The binder covered a mostly helical patch on a dipeptide epimerase from Synergistales, where two helices and a short loop presented nonpolar side chains among charged ones. The binder itself was a helical miniprotein of 68 residues. Everything said here about binding, structures and outcomes alike, came from computational prediction rather than measurement.

Target sequence: MSRIVALHWGRIEAPLRVPFKTSVRQVSTLVDFPVIIEANDGRQGLGSAPPTAKVTGHTEGAILGAYAEIAAALIGRDADDLAENLRALSHSIVANSSAKAAVDGALHDLWAKGLGVPLWKALGGSGGSVETNVTISVNAPDVMAKDSLDAIGRGFRTLKTKVGLDPEVDLQRLTAIRQAVGKDVTLRIDANQGWNARQALRMLDAMQEKDLDIELVEQPVPAWDLKGLAEVARQSPVPVVADESCWTADQARRLMDDSPVWPNIKLMKCGGLAEAKRIVALAEIYGREVMLGSMLEGKISVSVAVALALCRGVATRLDLDGPALVVKDDVVGGPEFNGPKISAWEGPGLGLAGVTNFQLLGGSGVGNFDASRFIVREG

Starting binder: DDDFDLEMFDDFLEDPEVQEALREYARGGNEPDPAARERYAERLVALLRRFGFDELAASVERYEEARR

Folding the sequences together gives this model.
């Protein structure tokens, strides 16, 4: 019987091509905290979580502390008993969805490696490729227009534009982008909670008057304003996507029962693939589409989301652009990113070989992990 | 608050008949035959009720009625 013998965790970081800016935060570096589950048969399962304090409240200290608590619940367990390991993970600590998502991903990677197949195949997918949008950070209108053209030059056809500041300037931002990219580029907008319901409805009207052809509006109001979200969704001429208001399957169920919103599923919000699959099924039951998104995440955790995206009956819209936003991808293997296109891999599990520039920070248990062998050279 | 049983929902989602029904219903947005779409919805409703998810079943019925 293969047993879990250790968990190890660390840090990687990568410079962004341009600063990532939303209505609530600005960063210039992608930071990620990988977790590695080691089994006594030599298999390793890999997951990760970013610190997204302004959205999740999950700081570096919170994530690393949660890994230690989770490790105590998992060490000694059968490495191939995914269902029981996910149950133990769920009961190991309250909240801490980012750390749980990282370990959930690692457990799935470990399990799929035991089966000898790629994770997307173990989940019932047929391979192939999927397409992601890319984020255009909030800036002055002319800067956003330039950034949009740069993204088009890299092959992207769908842009997720950040708004949620001054509505009058937000309208100028969207107008400048549409004028720059023309009519054949899909525009999604994300206010990141930045408007109130009245402002959101006025913005939707203004976008229609200017013929901006917006595909969808993400989280136009504060996360707590569920009545406002529902009101905007019922009156909106385009789909309204619930991001910060929608974390768990139960929240998704309640939201979709109350109004025509679509959930934005993020592993860092829901705690992993187990919960994400429930949200997908609930969206299907309610006749809604989904966005499968991410925080500002590196390729490790994005690969877990990609495995889900490659399954039939999964999210119709993808926002999995973290690897496209960095100057250099420090994660070796897994899905292949070519502009907007994300292609399936053939190796078992997540197909990941390791990282460049990994900093080991801690671990629990006794295993054979050698951080120097995890660091991939010749990057 | 009191009614959504995650363990029972996991059992529902693992059921092979449910998996088939959900795939058929999810594809219903691209299904050109209105009668086939109605049959997929009716099958899903019956399965939801069989597993005790009466509120979800009612929601499917309300959604399908409004869409017509």
């Amino acid at each position: 019987m293969s047993r879990i013998v250790a968990l190890h965790w660390g840090r990687i970081e990568a410079p962004l091509r341009v600063p990532f800016k939303t209505s609530v935060r600005q960063v210039s570096t992608l930071v990620d905290f990988p977790v590695i589950i080691e089994a006594n048969d030599g298999r390793q399962g890999l997951g990760s979580a970013p610190p997204t304090a302004k959205v999740t409240g999950h700081t570096e200290g919170a994530i690393l502390g949660a890994y230690a608590e989770i490790a105590a619940a998992l060490i000694g367990r059968d490495a191939d008993d995914l269902a029981e390991n996910l149950r133990a993970l769920s009961h190991s600590i309250v909240a801490n969805s980012s750390a749980k998502a990282a370990v959930d991903g690692a457990l799935h990677d470990l399990w799929a490696k035991g089966l000898g197949v790629p994770l997307w195949k173990a989940l019932g997918g047929s391979g192939g490729s999927v397409e992601t949008n890319v984020t255009i950070s909030v800036n002055a209108p002319d800067v956003m227009a330039k950034d949009s053209l740069d993204a088009i030059g890299r092959g992207f056809r769908t842009l997720k534009t950040k708004v949620g500041l001054d509505p009058e300037v937000d309208l100028q931002r969207l107008t400048a982008i549409r004028q720059a990219v023309g009519k054949d580029v899909t525009l999604r907008i994300d206010a990141n909670q930045g408007w109130n319901a009245r402002q959101a409805l006025r913005m939707l009207d203004a976008m229609q008057e200017k013929d901006l052809d917006i595909e969808l509006v993400e989280q136009p109001v504060p996360a707590w304003d569920l009545k406002g979200l529902a009101e905007v969704a019922r009156q909106s001429p385009v789909p309204v996507v619930a991001d910060e208001s929608c974390w768990t399957a139960d929240q998704a169920r309640r939201l979709m029962d109350d109004s025509p919103v679509w959930p934005n599923i993020k592993l860092m919000k829901c705690g992993g693939l187990a919960e994400a699959k429930r949200i997908v099924a609930l969206a299907e039951i309610y006749g809604r589409e989904v966005m499968l998104g991410s925080m500002l995440e590196g390729k490790i955790s994005v690969s877990v989301a990609v495995a889900l995206a490659l399954c039939r009956g999964v999210a119709t819209r993808l926002d999995l652009d973290g690897p496209a936003l960095v100057v250099k991808d420090d994660v070796v293997g897994g899905p292949e990113f070519n502009g907007p296109k994300i292609s399936a891999w053939e190796g078992p599990g997540l197909g990941l070989a390791g990282v460049t520039n990994f900093q080991l920070l801690g671990g629990s248990g006794v295993g054979n992990f050698d951080a120097s062998r995890f660091i991939v050279r010749e990057g | 608050d009191d009614d959504f049983d995650l363990e029972m929902f996991d059992d529902f989602l693992e059921d092979p008949e449910v998996q088939e029904a959900l795939r058929e219903y999810a594809r219903g947005g691209n299904e050109p035959d209105p009668a086939a779409r109605e049959r997929y919805a009716e099958r899903l409703v019956a399965l939801l009720r069989r597993f005790g998810f009466d509120e979800l079943a009612a929601s499917v019925e309300r959604y399908e009625e409004a869409r017509r």

In the starting model, the binder's Phe4, Phe9, Leu13, Leu48 and Leu56 lay against a surface that included the target's Ala281, Leu282, Ile285 and Tyr286. The binder's Asp10 and Arg62 formed salt bridges with the target's Arg278 and Asp257, respectively. Each design applied one or more swaps to the parent sequence, meaning the best sequence so far, and was compared with it.

The first design combined F12L and Y25W, and predicted affinity was far lower. In the parent, Phe12 in the first helix had only grazed the target's Ile285, while Tyr25 in the second had brushed Glu284 and Ile285. The variant had no reliable binding pose, so its contacts could not be read, and neither swap could be blamed separately.

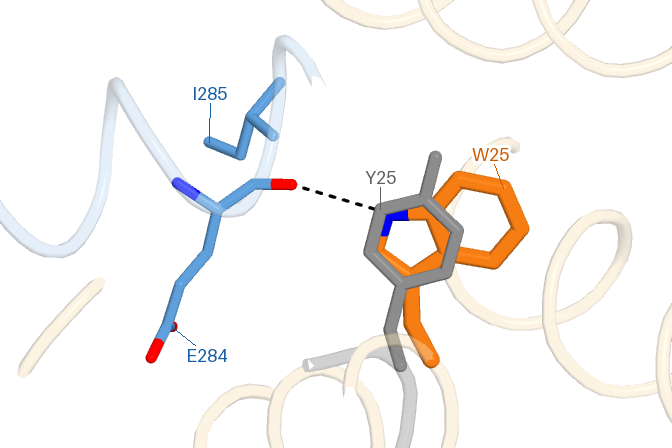
Y25W beside the target's Glu284 and Ile285, with the old side chain in gray, the new one in orange and target residues in blue. In every panel, a dashed line is a polar contact in that particular model; some don't hold up in repeat predictions, and the text doesn't count them.

Together, F4W, L44A and V60A were predicted to diminish binding greatly. Phe4, in the binder's opening loop, had rested on the target's Arg253 and Leu282; tryptophan kept both and reached Asp250. Position 44 had no lasting target contact before or after, and position 60 still just touched the target's Ile285. These contacts did not explain the loss, although shortening two nonpolar side chains may have loosened the binder's own core.

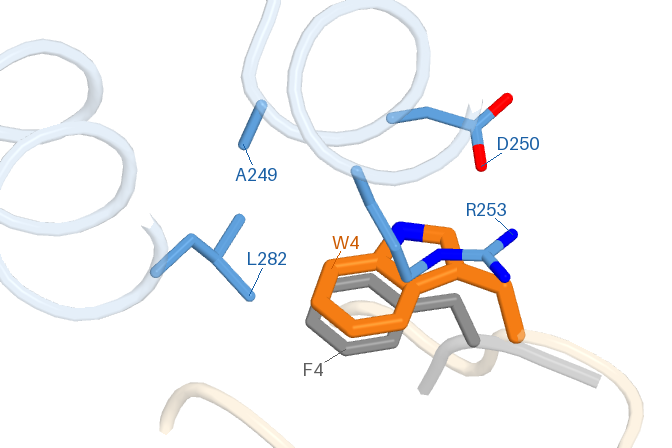
F4W with the target's Ala249, Asp250, Arg253 and Leu282.

For F12L, L44Y and L56P, the predicted effect was strongly negative, and the binder could not be placed with confidence. Leu56, in the fourth helix, had nestled against the target's Arg253, Leu282, Ile285 and Tyr286. Proline lacks the backbone NH needed for helical hydrogen bonding, so it could have disturbed both that helix and its packing. However, the swaps at positions 12 and 44 might also have contributed.

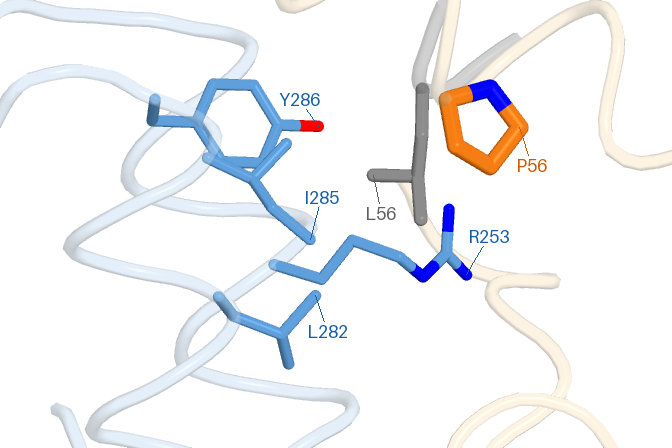
L56P overlaid on the parent's pose, near the target's Arg253, Leu282, Ile285 and Tyr286.

A design carrying D10Q, Y25R and Y63M left predicted affinity about the same. Gln10 replaced the salt bridge to the target's Arg278 with a hydrogen bond, Arg25 hydrogen-bonded to the backbone of the target's Glu284 and Ile285, and position 63 shifted its packing from the target's Gly287 to Tyr286. The binder's Phe4 also reached the target's Asp250. Gains and losses may have cancelled, and the starting sequence remained the parent.

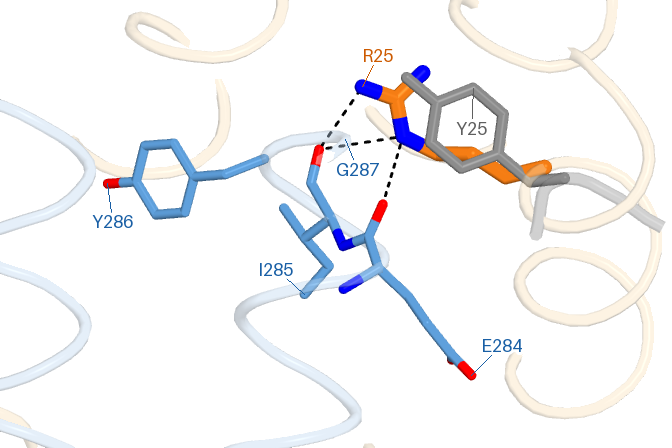
Y25R alongside the target's Glu284, Ile285, Tyr286 and Gly287.

On its own, F12G was expected to reduce affinity sharply. No dependable pose remained, even though Phe12 had made only marginal contact with the target's Ile285. Its ring probably supported the binder's fold, and glycine would both remove that support and weaken the helix. Both earlier designs with leucine here had also lost their poses, consistent with a need for the larger side chain.

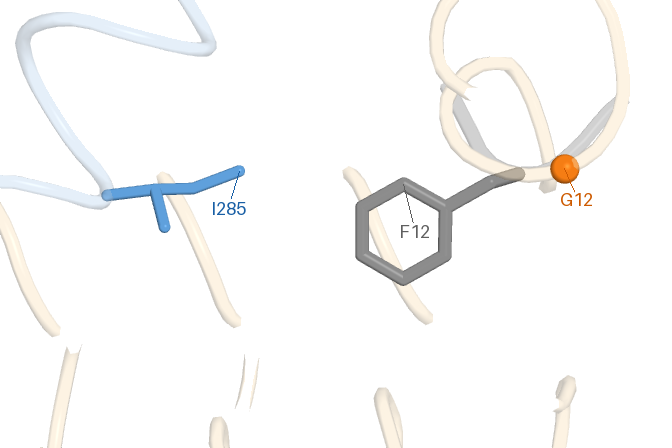
F12G superimposed on the parent's pose, next to the target's Ile285.

The pair F4Q and V60T was far inferior by the score and again gave no trustworthy complex. Glutamine removed the ring that had lain on the target's Arg253 and Leu282, while threonine put a hydroxyl where valine had skimmed Ile285. Added polarity at either nonpolar position could have been responsible.

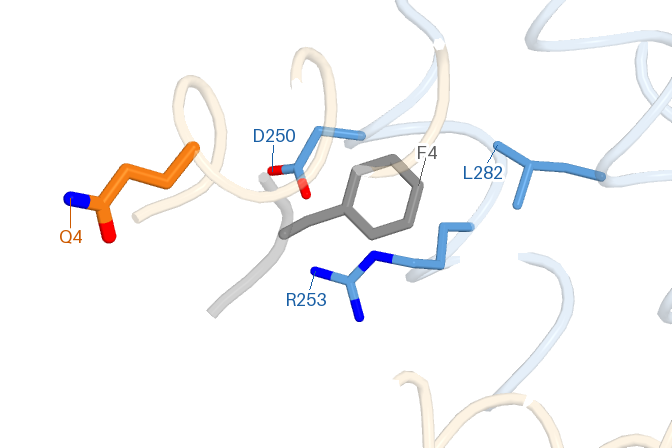
F4Q placed on the parent's pose, with the target's Asp250, Arg253 and Leu282.

The combination of L6V, G29R and S59A was predicted to boost binding. Val6, in the first helix, packed against the target's Arg278, which leucine had hardly reached. Arg29, in the second helix, met the target's Gly287, where glycine had made no steady contact. Ala59 gave up serine's hydrogen bond to the target's Asp257 but stayed against Tyr286, and the binder's Phe4 picked up Asp250. Better packing may have outweighed the lost bond, and both arginine and alanine favor helices more than the residues they replaced. No swap could take sole credit, and all three entered the parent sequence.

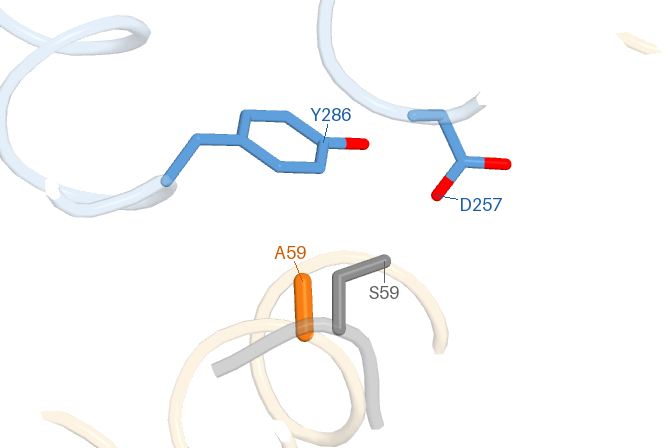
S59A beside the target's Asp257 and Tyr286.

Adding E7R and R27Y had essentially no predicted effect. Neither position had held a stable contact with the target. Tyr27 still made none, while Arg7 came near the target's Arg87, a pairing of like charges that offered no obvious benefit. Neither swap was kept.

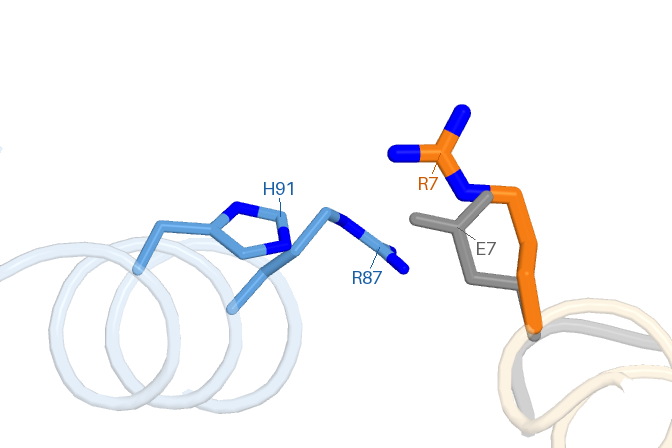
E7R near the target's Arg87 and His91.

Predicted affinity was much lower when R27Y was paired with V60F. Tyr27 now grazed the target's Arg312, position 60 packed on the target's Ile285 before and after, and the binder's Tyr63 gained contact with the target's Tyr286, so the contacts gave no clear cause. Because R27Y had just been tolerated in another combination, suspicion fell on Phe60, whose ring may have crowded a space suited to valine.

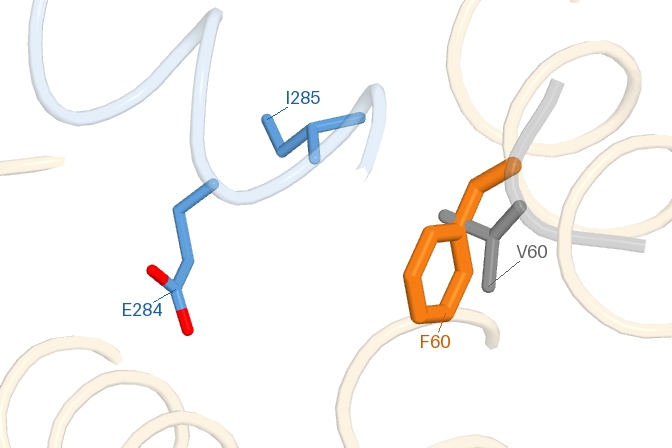
V60F with the target's Glu284 and Ile285.

Tried alone, Y25W was expected to enhance affinity. Where tyrosine had made only glancing contact, tryptophan packed on the target's Glu284 and hydrogen-bonded to the backbone of Glu284 and Ile285. The binder's Leu22 also settled against that isoleucine. Backbone carbonyls near the end of a helix often lack partners, and the indole plausibly suited this spot by offering both an NH donor and a broad face. The swap joined the parent sequence. Its success pointed to F12L as the trouble in the first design, although the parent had changed since then.

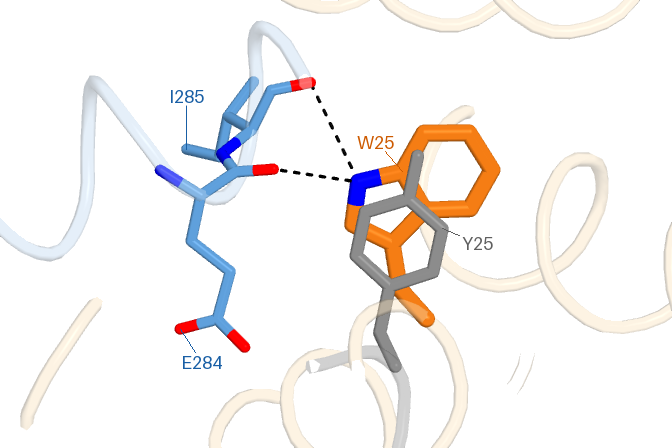
Y25W against the target's Glu284 and Ile285.

With V6E and V60S, the predicted effect was heavily negative. Glu6 traded valine's packing on the target's Arg278 for a salt bridge, but also approached the like-charged Glu275. Ser60, like valine in this parent, only brushed the target's Ile285. Elsewhere, the binder's Asp2 lost a backbone hydrogen bond to the target's Arg253, and its Phe4 and Leu22 left Asp250 and Ile285, respectively. Charge repulsion, a small polar residue at position 60, or both may have outweighed the new bridge.

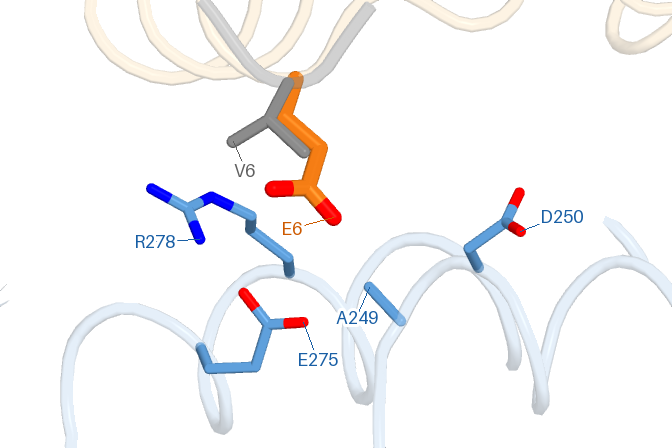
V6E among the target's Ala249, Asp250, Glu275 and Arg278.

The single swap W25M was predicted to diminish binding. Methionine still lay on the target's Glu284, but its side chain had no donor to maintain the hydrogen bonds to the target's backbone. Nearby, the binder's Leu22 moved from the target's Ile285 to Glu284, Ala26 exchanged packing on Glu284 for a backbone hydrogen bond, and Arg29 reached the target's Glu289. These adjustments did not compensate. Since arginine at position 25 had made similar bonds to tryptophan's without a net gain in its design, tryptophan's advantage probably combined bonding with shape.

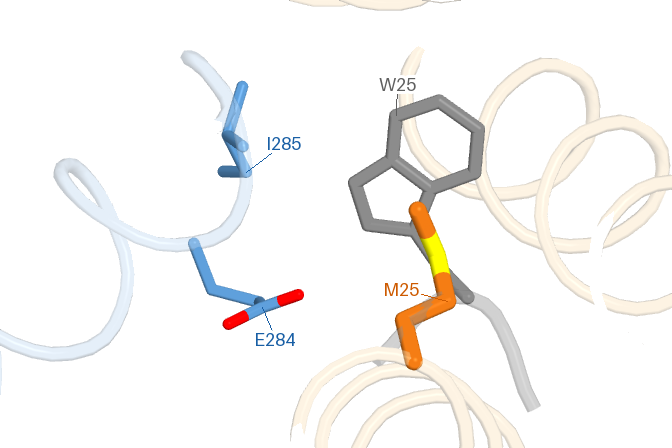
W25M next to the target's Glu284 and Ile285.

A design with F4Y and A59K was inferior by the score. Tyr4 retained the target's Arg253 and Leu282 but lost Asp250, while Lys59 stayed on the target's Tyr286 and added a salt bridge to Asp257. Meanwhile, the binder's Asp2 and Glu55 lost their polar links to the target's Arg253, and its Trp25 lost the bond to the Ile285 backbone. The new charge pair apparently did not repay these losses, though the swaps could not be judged separately.

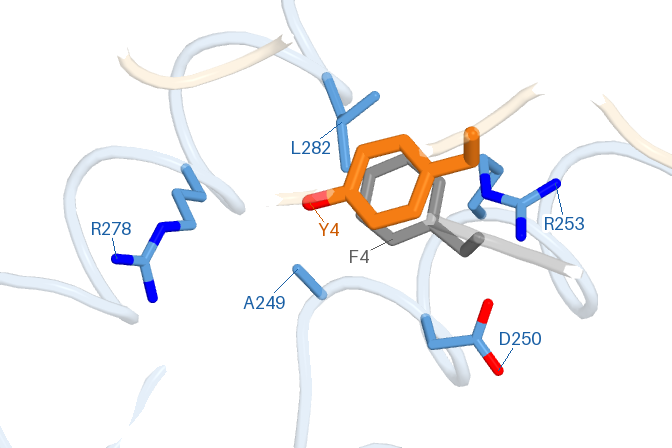
F4Y with the target's Ala249, Asp250, Arg253, Arg278 and Leu282.

Predicted affinity was higher with D1M and A26V. Asp1 had made no persistent contact, whereas methionine lay along the target's Arg253, Arg254 and Asp257. Charged side chains have nonpolar stems, which a flexible methionine can cover. Val26 packed on the target's Glu284 as alanine had, and the binder's Arg29 gained a hydrogen bond to that residue's backbone. Although the binder's Leu22 and Leu56 lost contact with the target's Ile285 and Arg253, respectively, the combination prevailed and both swaps were carried forward.

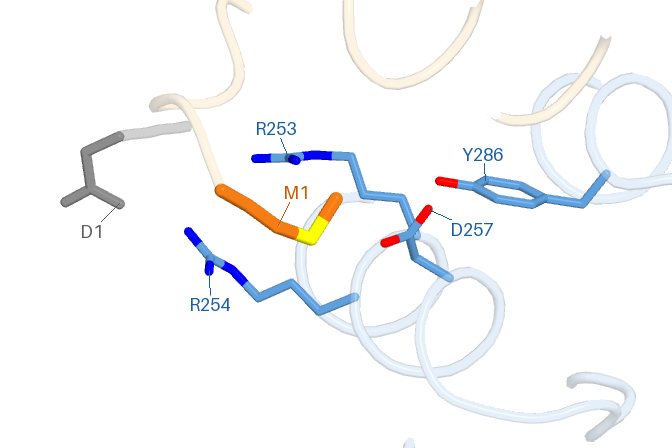
D1M, with the old binder overlaid on the new pose, near the target's Arg253, Arg254, Asp257 and Tyr286.

Combining D3L, F4E and L56S was expected to reduce affinity severely, and no credible pose emerged. Asp3 had only skirted the target's Arg253, but Phe4 had covered Ala249, Asp250, Arg253 and Leu282, and Leu56 had covered Leu282, Ile285 and Tyr286. Making both of those side chains polar probably undermined the nonpolar center of the interface.

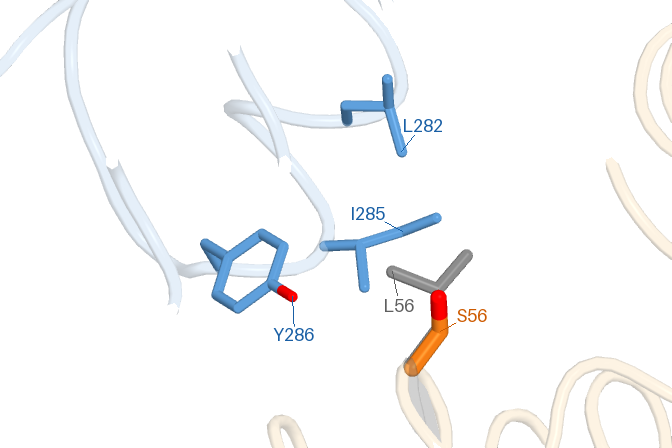
L56S laid over the parent's pose, beside the target's Leu282, Ile285 and Tyr286.

The best design overall carried D1M, L6V, Y25W, A26V, G29R and S59A. It was far superior to the start by the score, and its interface was predicted with confidence.

Final binder: MDDFDVEMFDDFLEDPEVQEALREWVRGRNEPDPAARERYAERLVALLRRFGFDELAAAVERYEEARR

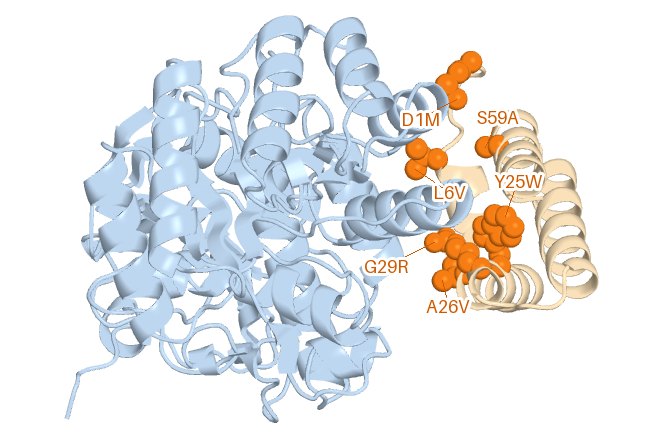
The whole final complex, with the target in pale blue, the binder in pale orange and side chains that differ from the start as orange spheres.

Overall, the predictions favored nonpolar cover for the target's Ala281, Leu282, Ile285 and Tyr286, supplied by the binder's Phe4, Phe9, Leu13, Leu48, Leu56 and Ala59. At the end of that target helix, they favored a large aromatic donor at binder position 25, accompanied by Val26 and Arg29. Around the rim, the binder's Met1 and Val6 packed against charged side chains, while its Asp10, Glu55 and Arg62 paired with the target's Arg278, Arg253 and Asp257, respectively.

The predictions argued against replacing the binder's Phe4, Phe12, Leu56 or Val60. Every design that did so fared worse, although only Phe12 was changed in isolation. They also cautioned against adding salt bridges at the expense of existing contacts, and against treating a residue as expendable simply because it made little contact with the target.